The target was a Pseudomonadota protein annotated as containing an (S)-ureidoglycine aminohydrolase cupin domain: MSLLVTIDTNPSSEPKHSKCPPERLLEGDPSFKTWAQDASRGDTIKTGVWEATPGVNRSIKGETLEFCHIISGVIELTEEGQEPRIFRAGDSFVMKPGYVGTWKTIETVRKIYVVVS

The starting binder was a 124-residue nanobody: EVQLVESGGGLVQPGGSLRLSCAASGFTVSSGTMGWFRQAPGQEREFVALIAPGVGYTDYSDSAKGRFTISRDNAKNTVYLQMNSLKPEDTGVYFCAADKWYGDFAGREGYDYWGQGTQVTVSS

The site lay across several strands and nearby loops of the target. It mixed basic residues (Lys16, Arg24, Lys46, Lys61), acidic ones (Glu23, Asp43, Glu66) and nonpolar surfaces around Pro21, Phe32, Ala36 and Val115. Numbering is sequential along each chain and follows no antibody scheme. Every structure and binding effect here was computed, so each is a plausible guess rather than a measurement.

Each variant was built on, and compared with, the best design up to that point, called the reference. The first reference was the starting nanobody, which could not be reliably placed on the target.

The predicted outcome for K100R with W101R, both in the binder's CDR3 loop, was a loss. The pair added positive charge and removed a large aromatic ring, but neither design had a trustworthy binding position, so contacts could not explain the result.

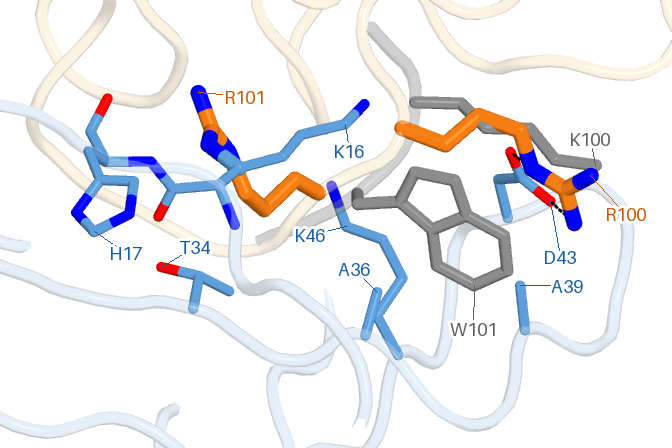
K100R and W101R, with old side chains in gray, new ones in orange and target residues, including Ala36, Asp43 and Lys46, in blue. The close-ups each come from a single predicted structure, whose polar contacts are dashed; some don't hold up in repeat predictions, and the text doesn't count them.

Introduced into the same loop, D104L and F105L lowered predicted binding. Leucines replaced an acid and an aromatic ring, and the nanobody's placement stayed uncertain, as did the reason for the loss.

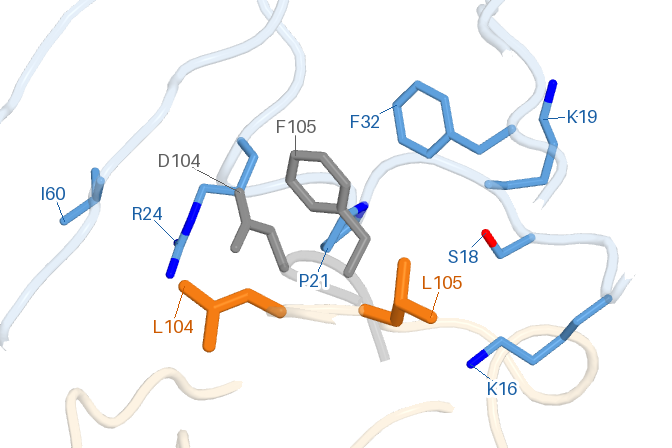
D104L and F105L, shown with target Pro21, Arg24, Phe32 and Ile60.

When K100R and D104E were modeled together, the complex was stabilized, and this variant became the reference. The nanobody now had a well-defined position. Its Arg100 formed a salt bridge with target Asp43 and a backbone hydrogen bond to target Lys46. Its Glu104 paired with target Arg24 and Lys61 and rested against Trp50, though it also approached the like-charged Glu66. Both mutations kept their charge while extending their reach, which may have brought those partners within range. Neither was tested alone.

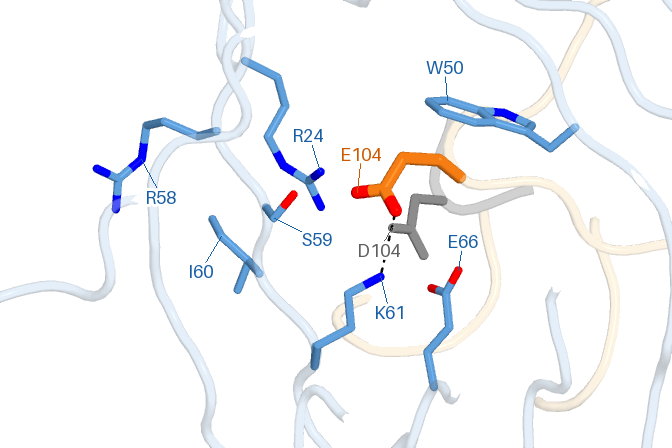
D104E among target Arg24, Trp50, Lys61 and Glu66.

With F105Q and G107K in CDR3, the nanobody was predicted to bind worse. Its Phe105 had nestled against target Cys20, Pro21, Arg24, Phe32 and Asn57, while Gly107 had no lasting contact. The variant lost its defined position. Polar glutamine probably suited that largely nonpolar patch poorly, although the new lysine may have contributed.

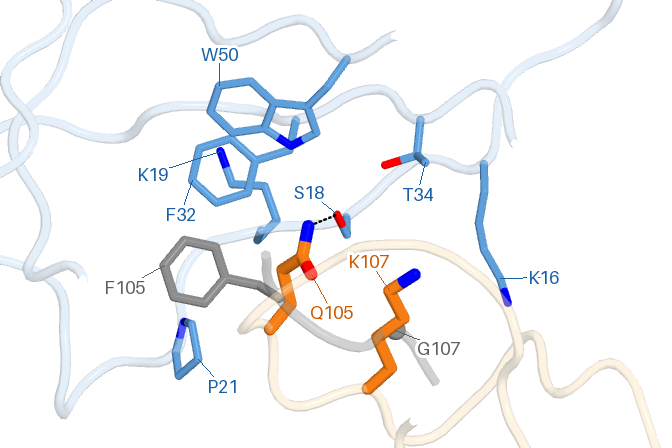
F105Q and G107K, shown with target Lys16, Lys19, Pro21 and Phe32.

The computed result for S31K in CDR1 with F105E was a loss. Binder Ser31 had made a backbone hydrogen bond to target Lys46, so lysine there risked charge repulsion, while glutamate put a charge where the Phe105 ring had packed. Either could explain why no convincing arrangement emerged.

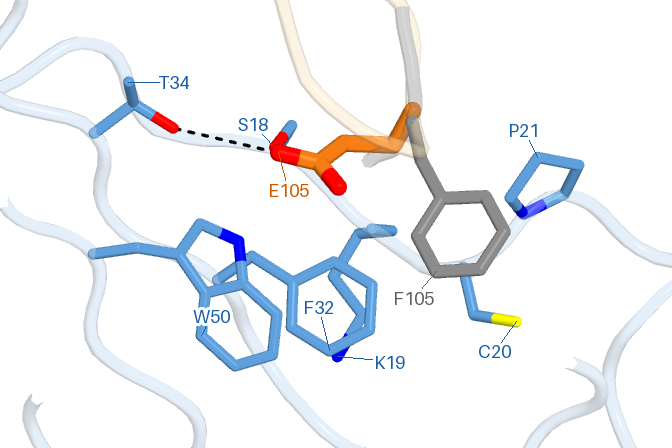
F105E beside target Cys20, Pro21, Phe32 and Trp50.

Added to the reference, D99N and F105R produced a large loss in predicted binding. Asp99, in CDR3, had formed a salt bridge with target Lys16, and asparagine kept its shape but not its charge. With the Phe105 ring also gone, the binder could no longer be placed reliably.

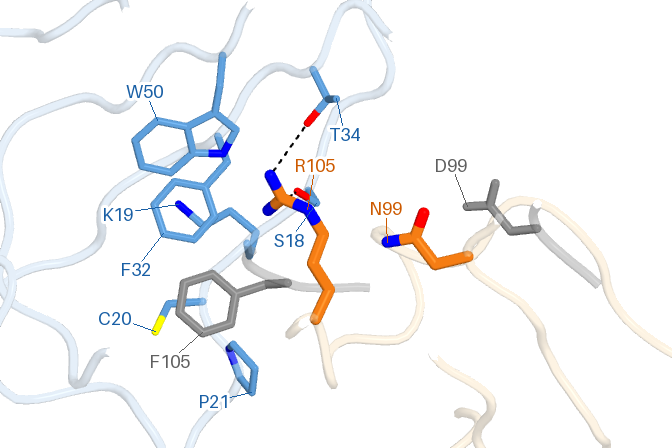
D99N and F105R, shown with target Ser18, Pro21, Phe32 and Thr34.

Modeling Y57M with W101F destabilized the complex and left its geometry uncertain. Tyr57, in CDR2, had leaned on target Pro21, and binder Trp101 had covered target Ala36 and Ala39. Both replacements were hydrophobic, which suggested that size and shape mattered at one or both positions.

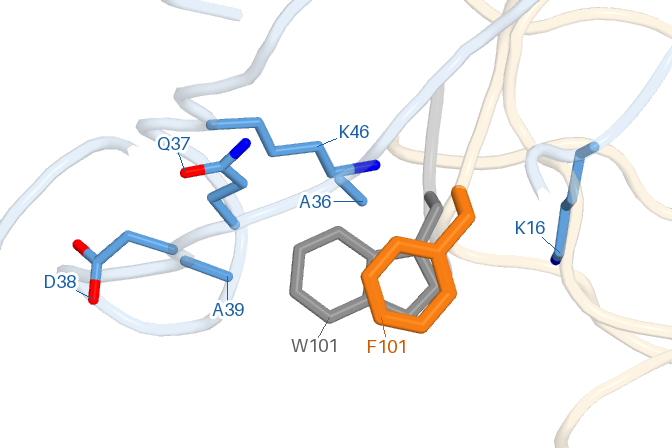
W101F overlaid on the reference's pose, near target Lys16, Ala36 and Ala39.

The variant carrying Y57N and W101Y was predicted to bind far worse, with no clear docking position. The same contacts with target Pro21, Ala36 and Ala39 were at stake. Small, polar asparagine offered less packing surface than methionine had, a possible reason for the steeper fall, though the tyrosine could share the blame.

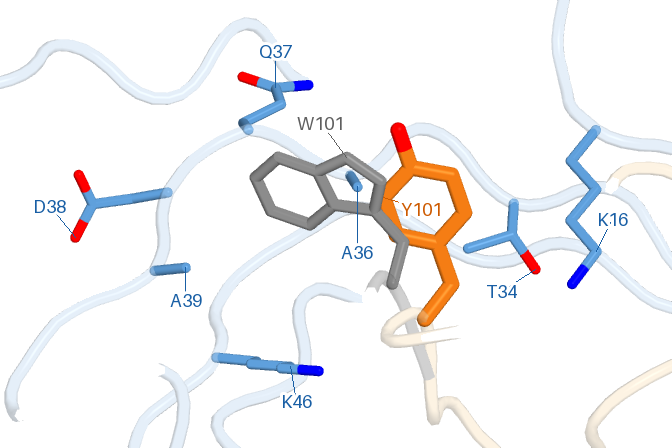
W101Y near target Thr34, Ala36 and Ala39.

For Y57I and T58Y in CDR2, the predicted outcome was a loss. Branched isoleucine replaced the flat ring on target Pro21, and a bulky tyrosine replaced Thr58, which had only grazed target Glu23. The resulting complex was too uncertain to show which mattered.

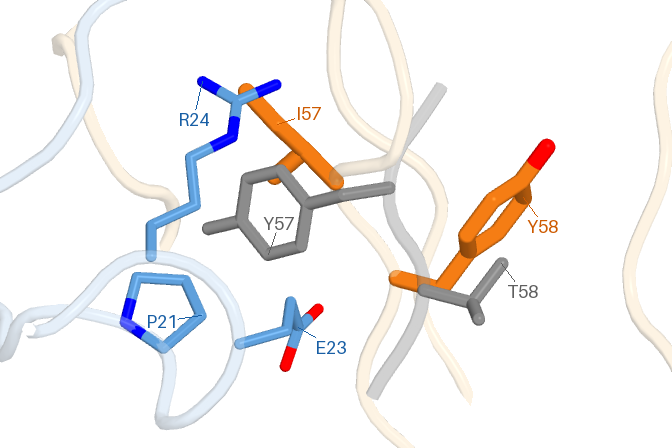
Y57I and T58Y beside target Pro21, Glu23 and Arg24.

Together, G32N, V55G and G103I produced a gain in predicted binding and were carried forward. In CDR1, Asn32 hydrogen-bonded to target Asp43 and Lys46, where glycine had hardly made contact. In CDR3, Ile103 packed against target Lys16 and Thr34. In CDR2, Gly55 gave up valine's packing on target Ile60.

Elsewhere, binder Thr28 engaged target Gly42 and Thr44, Trp101 reached target Thr34, and Arg100 lost its packing on target Asp43 but kept the salt bridge. Filling the space beside two glycines plausibly helped, but the three mutations were never separated.

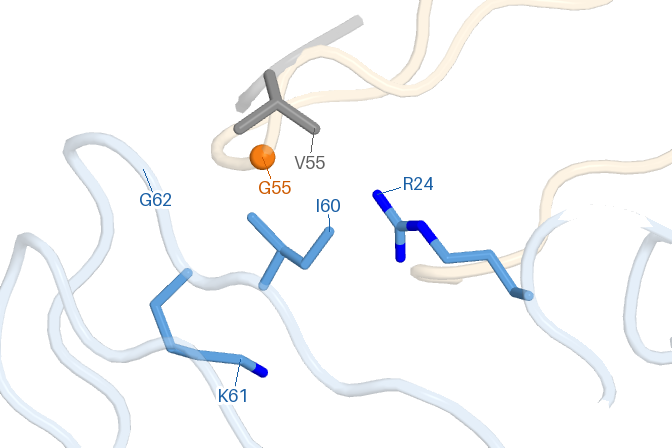
V55G near target Arg24, Ile60, Lys61 and Gly62.

When Y57R and Y102F were modeled, the complex was strongly destabilized and lost its defined arrangement. Binder Tyr102, in CDR3, had lain against target Lys46, Tyr113 and Val115, and phenylalanine removed only its hydroxyl. That group may have mattered, but the Tyr57 ring on target Pro21 disappeared at the same time.

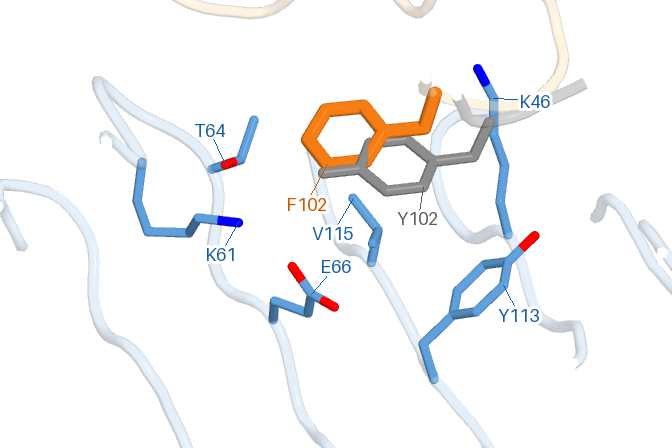
Y102F among target Lys46, Glu66, Tyr113 and Val115.

With F27V, G54L and Y57R, the modeled interface bound worse. Val27, in CDR1, skimmed target Gly42 and Asp43 much as phenylalanine had. In CDR2, Leu54 packed against target Thr64, and Arg57 traded contact with target Pro21 for a salt bridge to Glu23. However, binder Trp101 lost its packing on target Thr34 and Trp35, and Glu104 lost its bridge to target Lys61. The new CDR2 contacts apparently did not repay those losses in CDR3.

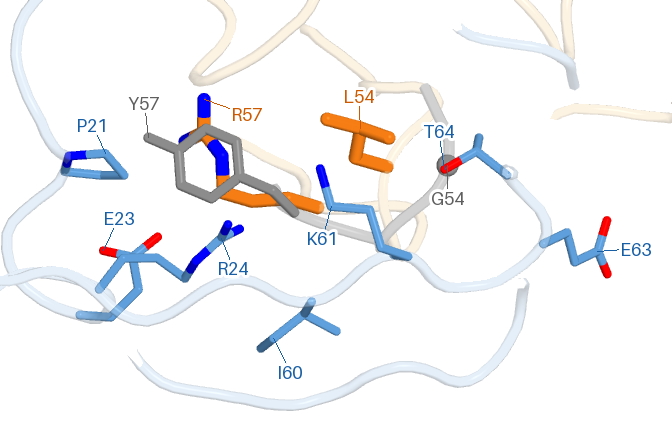
G54L and Y57R, shown with target Pro21, Glu23 and Thr64.

The predicted outcome for S31N with F105R was a large loss. Binder Ser31 had hydrogen-bonded to target Ser117 and the backbone of Asp43, and the larger asparagine may have fit poorly. Arginine also replaced the ring on target Pro21 and Phe32, and as in every variant lacking Phe105, the binding position was unresolved.

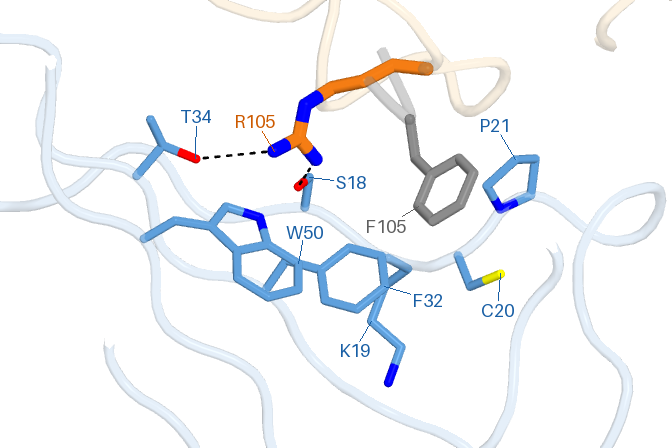
F105R beside target Cys20, Pro21 and Phe32.

Introducing F27K and D99Q sharply reduced predicted binding and left the nanobody without a dependable placement. Its Phe27 had made only glancing contact, so losing the Asp99 salt bridge to target Lys16 was the more direct explanation. Phe27 might also have supported the shape of CDR1.

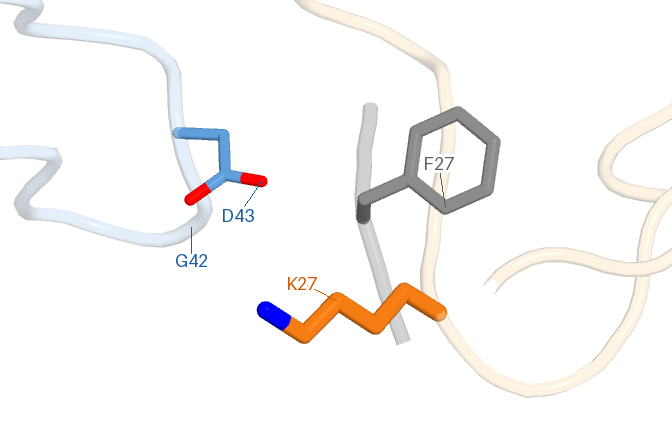
F27K near target Gly42 and Asp43.

Modeling R100D with E104Y greatly destabilized the complex. The first mutation reversed the charge facing target Asp43, and the second removed the acid paired with target Arg24 and Lys61. No reliable structure emerged, consistent with a need for matched charges in this part of CDR3.

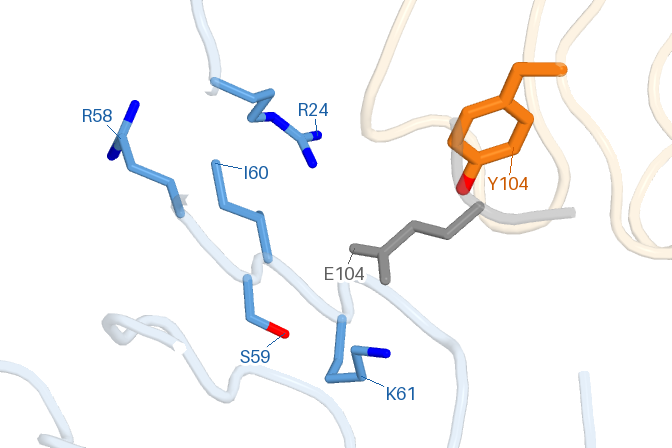
E104Y overlaid on the reference's pose, near target Arg24, Ser59 and Lys61.

The variant with S30R and S31A in CDR1 was predicted to bind far better and became the reference. Arg30 packed against target Ser117, which serine had merely brushed. Ala31 gave up serine's side-chain hydrogen bonds but sat against target Asp43 and Thr44 and kept the backbone bond to Lys46. Binder Gly54 also gained a backbone hydrogen bond to target Thr64. Closer packing may have outweighed the lost bonds, though these modest changes did not fully explain so large a gain.

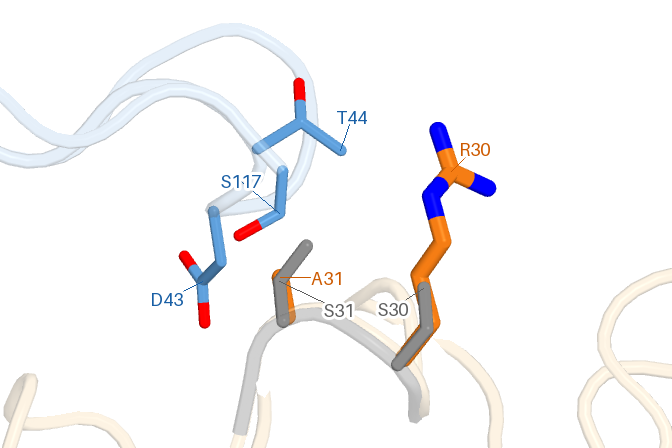
S30R and S31A beside target Asp43, Thr44 and Ser117.

For A106G and G107E in CDR3, the computed outcome was a gain, and both were kept. Glu107 packed against target Ser18 and hydrogen-bonded to the backbone of Lys19, where glycine had made no steady contact. Position 106 had none before or after, so any effect there was probably on loop shape. Binder Tyr57 gained a hydrogen bond to target Glu23, while Gly54 lost its bond to target Thr64 and Phe105 its packing on target Asn57.

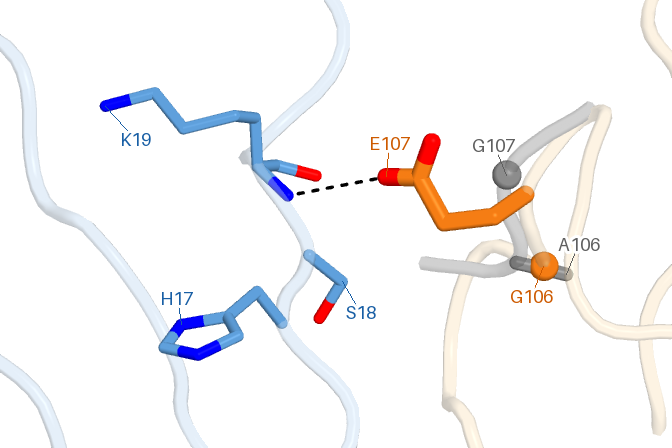
A106G and G107E beside target His17, Ser18 and Lys19.

Introduced into that reference, R100K, Y102P and E107G produced a large loss in predicted binding. Lys100 kept the backbone bond to target Lys46 but not the salt bridge to Asp43, supporting the idea that arginine's reach mattered. Pro102 lost the packing on target Tyr113 and Val115, and Gly107 let go of target Ser18 and Lys19. The nanobody also shifted, bringing its Glu104 onto target Ser59 and its Asp59 near the like-charged target Glu23, while Thr28, Asn32 and Trp101 shed contacts.

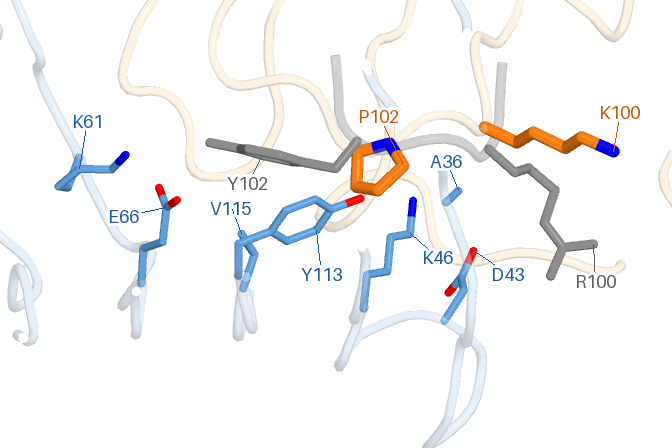
R100K and Y102P, shown with target Asp43, Lys46, Tyr113 and Val115.

The best design overall carried S30R, S31A, G32N, V55G, K100R, G103I, D104E, A106G and G107E. It had a confidently modeled interface and was predicted to bind far better than the start.

Its sequence was: EVQLVESGGGLVQPGGSLRLSCAASGFTVRANTMGWFRQAPGQEREFVALIAPGGGYTDYSDSAKGRFTISRDNAKNTVYLQMNSLKPEDTGVYFCAADRWYIEFGEREGYDYWGQGTQVTVSS

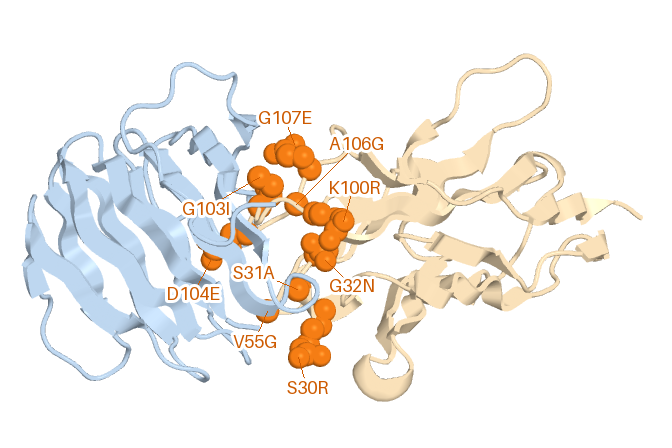
The whole final complex, with the target in pale blue, the binder in pale orange and side chains that differ from the start as orange spheres.

Against this target, the predictions favored a CDR3 that combined matched charges with aromatic packing. Binder Asp99 and Asp112 paired with target Lys16, Arg100 with target Asp43, and Glu104 with target Lys61. Among the binder's rings, Trp101 covered target Thr34 to Ala36, Tyr102 met target Tyr113 and Val115, and Phe105 sat on the patch around target Pro21 and Phe32.

Around that core, the favored binder had a hydrophobic Ile103, a hydrogen-bonding Glu107 and an aromatic Tyr57. Its CDR1 offered a long Arg30, a small Ala31 and a polar Asn32 to the target's Ser117, Asp43 and Lys46 region. Because mutations always came in groups, these individual roles remain inferences. The predictions argued against replacing the aromatic residues at 57, 101, 102 and 105, against neutralizing or reversing the charges at 99, 100 and 104, and against adding contacts elsewhere at the expense of those in CDR3.